# Side-chain requirements of a minibinder against sulfite reductase subunit gamma

The starting design was a 75-residue minibinder that laid two helices against the gamma subunit of dissimilatory-type sulfite reductase. All structures and outcomes described here were predicted computationally, and none was checked by experiment.

Target sequence: MATRTIAGKTVQVNDEGFMTNAAEWTREMAPELAQGEGIAELTPAHWKVIDFCRESASNLDGKSPTLRQITTGTGISTKELFALFPKGPAKKVAKISGLGKPEGCV

Starting design: PPELPKDEALRYLDALLEQMGPEFVEPVAEIEESPSGYVSRRVARRILRLLDRSEAGRTRAGRALRRLLEAFVNQ

Modelled complex:
């Protein structure tokens, strides 16, 4: 367990880079977390996904939803998700949203 | 002949997409867009060729998906 400073706040992260206390997250953290995932700008489409994941996490024990849960819940296709979050979109959006690793994700 | 539900194939494909990236995006898109709710044998054979040519075929999810698709296409 380690700490990081994100948007001027100190938060707890695990060894894989996921925040371990979702209550520490603020929207101001998302752009900085996104830059760490190689995403320079968060568009409204990115925020639709982030907002969906934050709303869903209470029913997933603080874990971010899976790729399929995201496509089903938002109507955003897998192709569009890879354009928005290249290379592991479910894990990237979990990190950007300050949530735990999706179920069944390695 | 038994049909292959797209949700069954997608469970394995989603794991591969997350780990291995872009080579499976197009066949997944084709499955997602299919109105039938099933995977065609043509698409299943395309995925099998991708598994044979990529490191995805050596993963746990890739081996499980290969077994599922081979059973489906060979009946």
């Amino acid at each position: 367990m380690a700490t990081r400073t994100i948007a001027g706040k100190t938060v707890q992260v695990n060894d894989e880079g996921f925040m371990t206390n979702a209550a520490e997250w603020t929207r101001e953290m998302a752009p900085e977390l996104a830059q760490g995932e190689g995403i320079a700008e968060l568009t409204p489409a990115h925020w639709k996904v982030i907002d969906f994941c934050r709303e869903s996490a209470s029913n997933l024990d603080g874990k971010s939803p899976t790729l399929r849960q995201i496509t089903t819940g938002t109507g955003i296709s897998t192709k569009e998700l890879f354009a928005l979050f290249p290379k592991g979109p479910a894990k990237k959006v979990a990190k950007i949203s300050g949530l735990g690793k999706p179920e069944g994700c390695v | 002949p038994p049909e292959l539900p797209k949700d069954e194939a997608l469970r394995y494909l989603d794991a591969l997409l997350e780990q291995m990236g872009p080579e499976f995006v197009e066949p997944v898109a084709e499955i997602e867009e299919s109105p039938s709710g099933y995977v065609s044998r043509r698409v299943a054979r395309r995925i099998l060729r991708l598994l044979d040519r990529s490191e995805a075929g050596r993963t746990r999810a890739g081996r499980a998906l290969r077994r599922l698709l081979e059973a489906f296409v060979n009946q």

On the binder's first helix, L10, D14 and L17 covered the target's L67, R68 and F82, while E18 reached the target's G88–K91 stretch. On the second, V25, E26 and V28 followed the target helix carrying T78, K79 and F82, and E32 linked T78 with R68. Below, residues numbered 67 or higher are the target's, and lower numbers are the binder's unless stated otherwise. Each mutant was made from, and compared with, the parent sequence, meaning the best design at that point.

## The surface from R68 to F82

L10T replaced a first-helix leucine that rested against R68. The mutant was far inferior by the score, and no reliable binding arrangement emerged. Threonine is shorter, more polar and less suited to a helix, so it probably covered the arginine's nonpolar stem poorly.

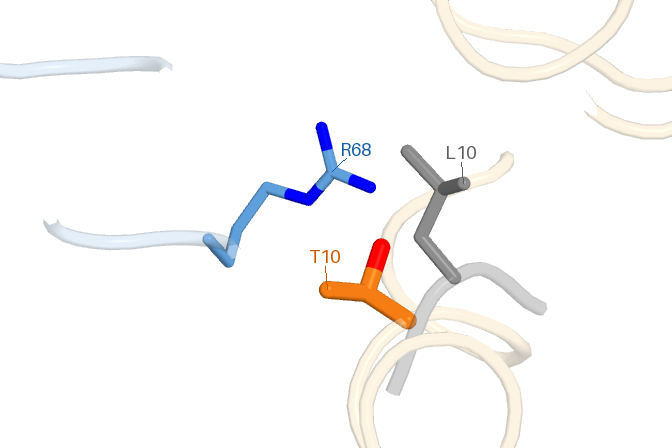
L10T beside target R68, overlaid on the parent pose, with the old side chain gray, the new one orange and target residues blue. Here and below, any dashes link polar atoms that lie close in one sampled model; the discussion ignores those that don't recur across predictions.

L17M/E26H/E32D changed a leucine touching L67 and F82, a glutamate paired with K79, and a glutamate that engaged both R68 and T78. By the score, the combination proved far inferior. Its placement on the target was uncertain. Weakening two salt bridges at once may have been responsible, but the three edits could not be separated.

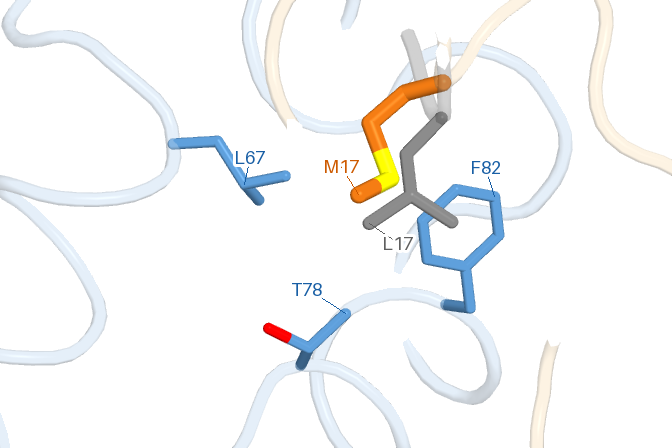
L17M overlaid on the parent pose, with target L67, T78 and F82.

D14K reversed the charge of a first-helix aspartate that lay against L67 and formed a salt bridge with R68. The result was far inferior to the parent sequence and gave no dependable complex. A lysine here would be expected to repel the arginine.

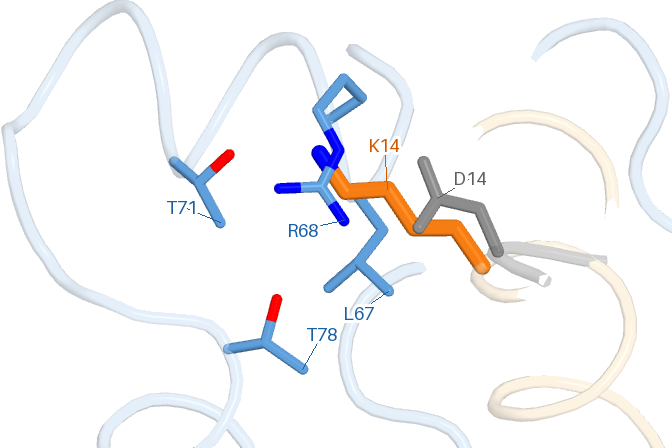
D14K overlaid on the parent pose, near target L67, R68, T71 and T78.

## The G88–K91 stretch and the T78–F82 helix

E18I/Q19F/V25L involved both helices. E18 had contacted G88–K91 and C105, hydrogen bonding to the backbone of A90 and K91; Q19 had grazed V106; and V25 had leaned on K79 and F82. This mutant scored as inferior, with no well-defined pose. Isoleucine cannot accept the glutamate's hydrogen bonds, a plausible cause, although the other edits may have contributed.

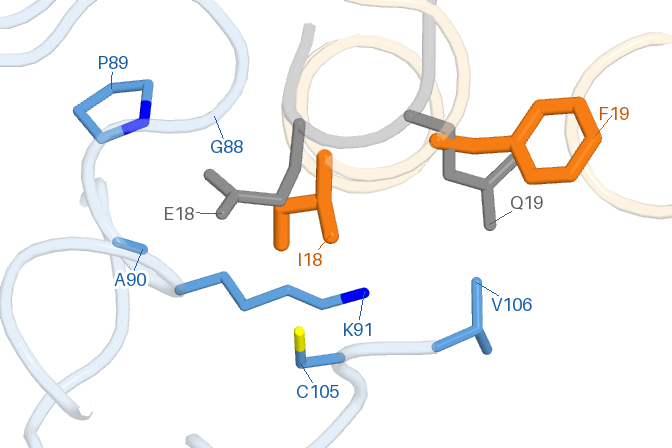
E18I and Q19F with target G88–K91, C105 and V106.

E26H, now made alone, replaced the second-helix glutamate that formed a salt bridge with K79. It was inferior by the score. The histidine only brushed K79, and E18 lost its contact with C105. A mostly neutral ring was probably a poor substitute for a negative charge beside this lysine.

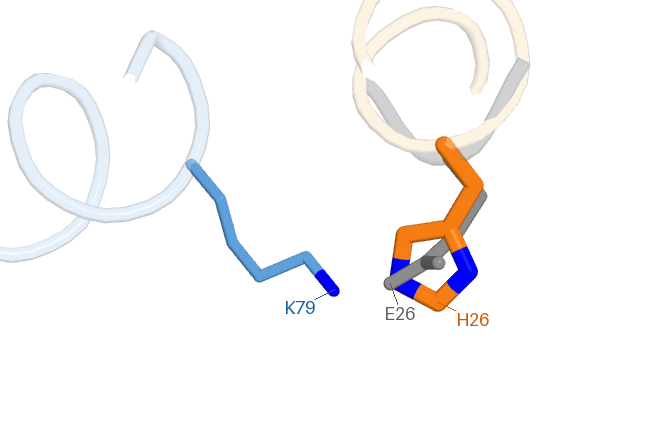
E26H beside target K79.

L17I/V25Y/E26D altered the leucine on L67 and F82, the valine on K79 and F82, and the acidic partner of K79. The parent sequence remained superior. I17 kept both contacts and D26 kept the salt bridge, but Y25 touched only F82. Elsewhere, E18 left P89, V28 left T78, and the packing of E32 moved from R68 to T78. The new shapes may have disturbed the seating of both helices.

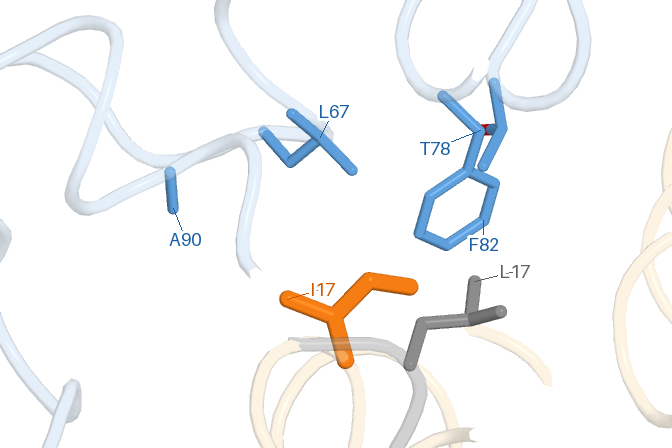
L17I among target L67, T78, F82 and A90.

V28Y put a large aromatic residue in place of the second-helix valine that sat on T78. The score marked it as far inferior, and the binder could not be placed with confidence. The space beside T78 was probably a close fit for valine and too small for tyrosine.

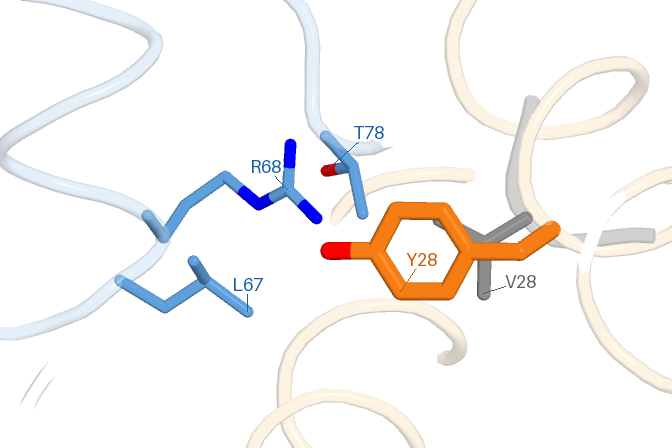
V28Y overlaid on the parent pose, with target L67, R68 and T78.

## Polar contacts at R68, T78 and the A90–K91 backbone

E32N substituted a shorter, neutral amide for the glutamate that paired with R68 and hydrogen bonded to T78. The mutant was about level by the score and was not carried forward. In a shifted pose, N32 still lay against R68 and formed hydrogen bonds with T71 and T78. D14 lost its packing and salt bridge with R68, and L17 left L67, while new packing joined A15 to V106, L17 to G88 and E26 to K79. These gains apparently offset the lost charge pairs.

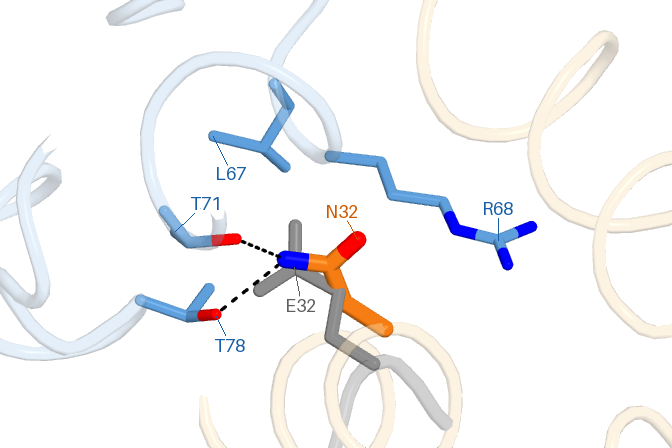
E32N with target L67, R68, T71 and T78, with the old binder overlaid on the new pose.

D14E added one methylene to the aspartate beside L67 and R68 while keeping its charge. It came out far inferior, without a trustworthy pose. Negative charge was therefore not enough, and the site probably also depended on the short reach of aspartate.

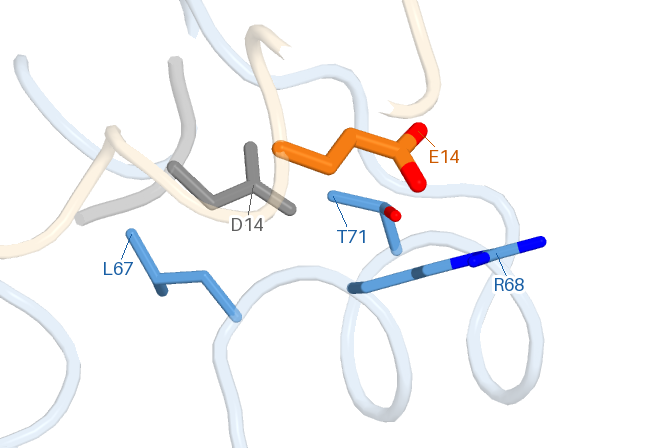
D14E near target L67, R68 and T71.

E18F exchanged the glutamate bonded to the A90 and K91 backbone for an aromatic ring. By the score, this mutant was inferior, and its position on the target was unresolved. As with the earlier isoleucine, the likely defect was that a nonpolar side chain offered nothing to the backbone NH groups.

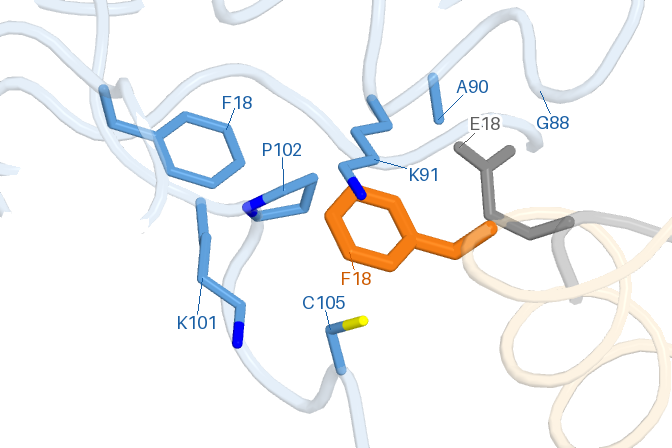
Binder edit E18F with the target's own F18, G88, A90, K91, K101, P102 and C105.

## Nonpolar contacts and the loop between the binder helices

L17K introduced a charge where leucine had nestled against L67 and F82. The edit left the design inferior to the parent sequence. The binder adopted a different pose, in which K17 met V106. The cost of burying a charge between two hydrophobic residues probably disfavored the original arrangement.

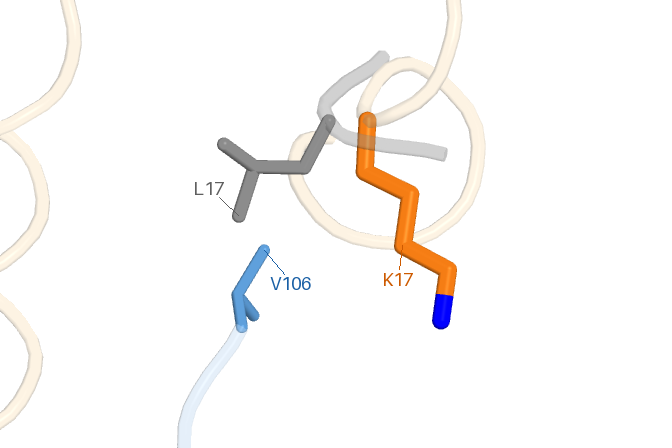
L17K and target V106, with the old binder overlaid on the new pose.

V28S made the residue resting on T78 smaller and polar. This mutant was far inferior by the score, and no convincing complex was predicted. Together with the tyrosine result, this suggested that position 28 needed a compact nonpolar group that filled the space without crowding it.

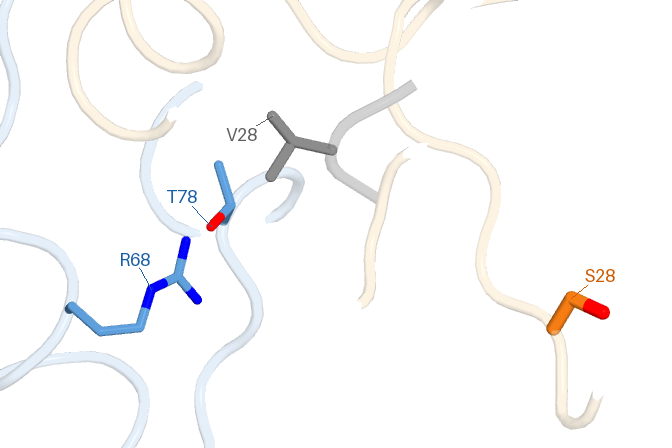
V28S overlaid on the parent pose, beside target R68 and T78.

L10F/L17M/P22H changed the leucine on R68, the leucine on L67 and F82, and a second-helix proline with no consistent target contact. The mutant was superior by the score and became the parent sequence. F10 stayed on R68, M17 contacted T78 and F82 but not L67, and H22 lightly touched F82. E32 no longer packed against R68, although their salt bridge remained. An aromatic face can suit arginine, and flexible methionine can adapt to an uneven surface, but no single edit could be credited. The presence of L17M showed that methionine was tolerated here, despite the earlier result alongside E26H/E32D.

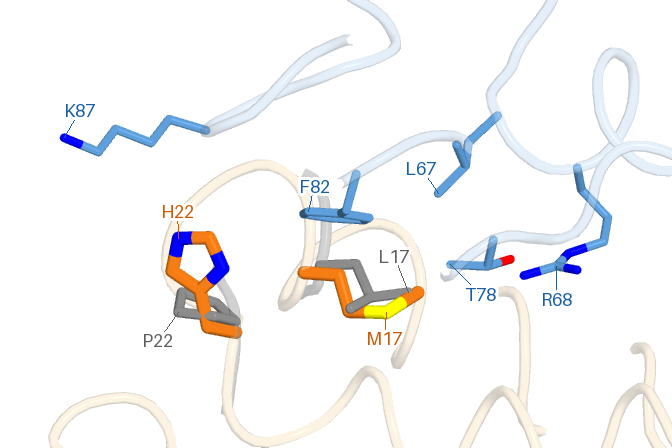
L17M and P22H with target L67, R68, T78, F82 and K87.

P2S/F10L/M17L kept H22, restored leucine in place of both F10 (on R68) and M17 (on T78 and F82), and changed a loop proline that made no stable target contact. It scored as inferior to the new parent sequence. L10 touched R68, L17 returned to L67 and F82, E18 gained packing against K91, and S2 stayed out of the interface. This implied that F10, M17 or both had contributed to the preceding gain, although an effect of P2S could not be excluded.

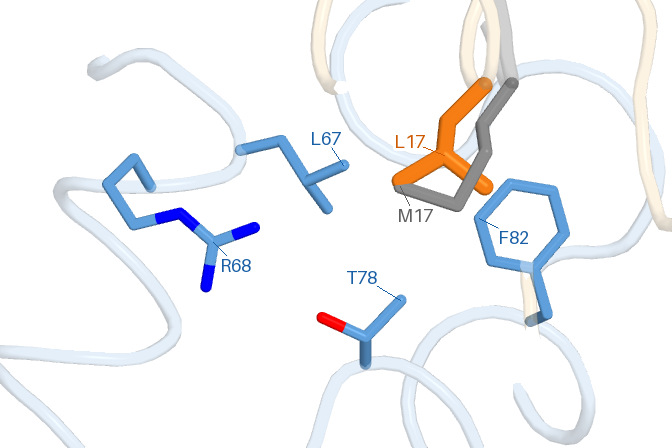
M17L among target L67, R68, T78 and F82.

M20G removed the side chain of a methionine in the loop between the helices, where it had no lasting contact with the target. The score placed this mutant as superior, and it became the parent sequence. G20 made no steady contact either, but nearby H22 now settled against F82 and K87. The benefit was probably indirect: glycine permits backbone angles that other residues resist, which may have let the start of the second helix sit closer to the target.

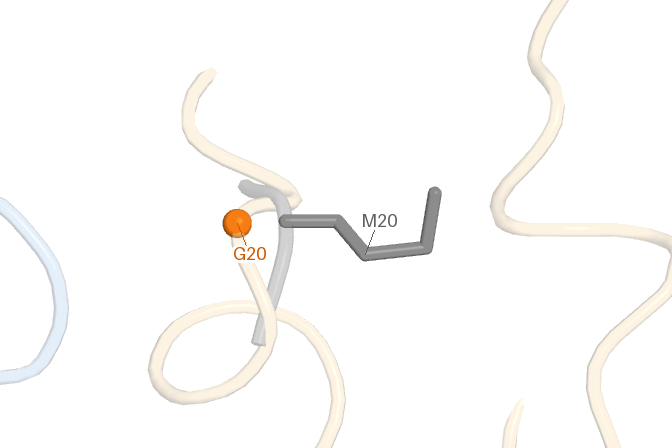
M20G, with no target residue near enough to be drawn.

## The carboxylates facing R68

E32F replaced the glutamate that, in this parent sequence, formed a salt bridge with R68, lay against T78 and hydrogen bonded to both its side chain and its backbone. The outcome was far inferior by the score, with no reliable placement of the binder. Because neutral asparagine had been tolerated earlier, lost hydrogen bonding or added bulk was a likelier cause than lost charge alone.

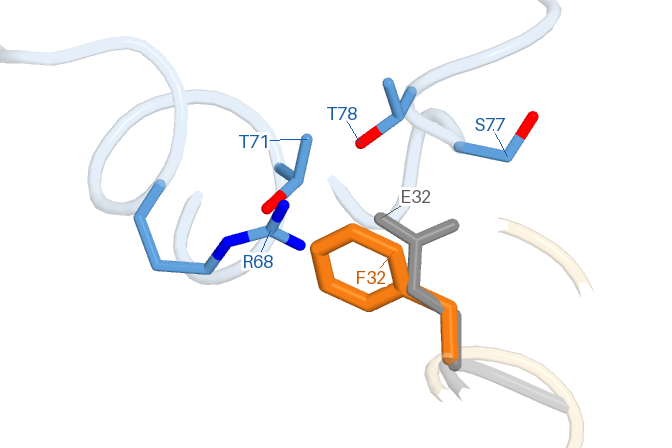
E32F overlaid on the parent pose, with target R68, T71, S77 and T78.

D14A trimmed the aspartate that contacted L67 and paired with R68 to a methyl group. This mutant proved far inferior, and its binding arrangement was uncertain. Reversing, extending and removing the charged group had all been costly, which pointed to a need for a precisely placed carboxylate in this pose. The shifted E32N complex had done without that salt bridge, but it had gained other contacts.

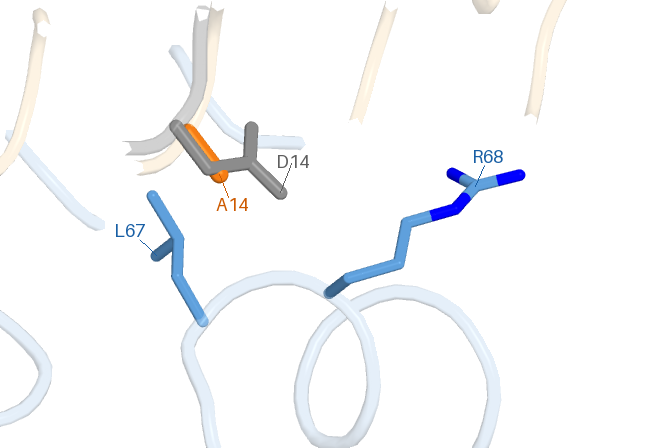
D14A beside target L67 and R68.

## The interface as a whole

The best design carried L10F/L17M/M20G/P22H. It was far superior to the starting design by the score, and its interface was predicted with confidence.

Final design: PPELPKDEAFRYLDALMEQGGHEFVEPVAEIEESPSGYVSRRVARRILRLLDRSEAGRTRAGRALRRLLEAFVNQ

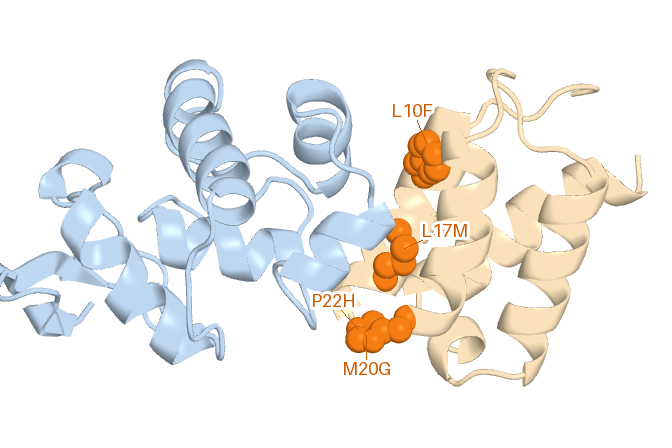
The final complex, with the target pale blue, the binder pale orange and side chains that differ from the start as orange spheres.

The predictions favored a binder that surrounded a nonpolar center with well-placed acidic side chains. These were aspartate at 14 for R68, glutamate at 18 for the A90 and K91 backbone, and an acid at 26 for K79. Position 32 needed a hydrogen-bonding partner for T78: glutamate also paired with R68, while asparagine did about as well in a shifted pose.

For packing, the predictions favored methionine at 17 on T78 and F82, together with phenylalanine at 10 on R68 and histidine at 22 near F82 and K87, a set that was introduced as a group. Glycine at 20 appeared to help seat that histidine. Compact valines at 25 and 28 covered the target's T78–F82 helix, and Q19 rested on V106. The predictions disfavored threonine at 10, positive charge at 14 or 17, a longer or truncated side chain at 14, histidine at 26, nonpolar replacements at 18 or 32, and either a bulky or a small polar residue at 28.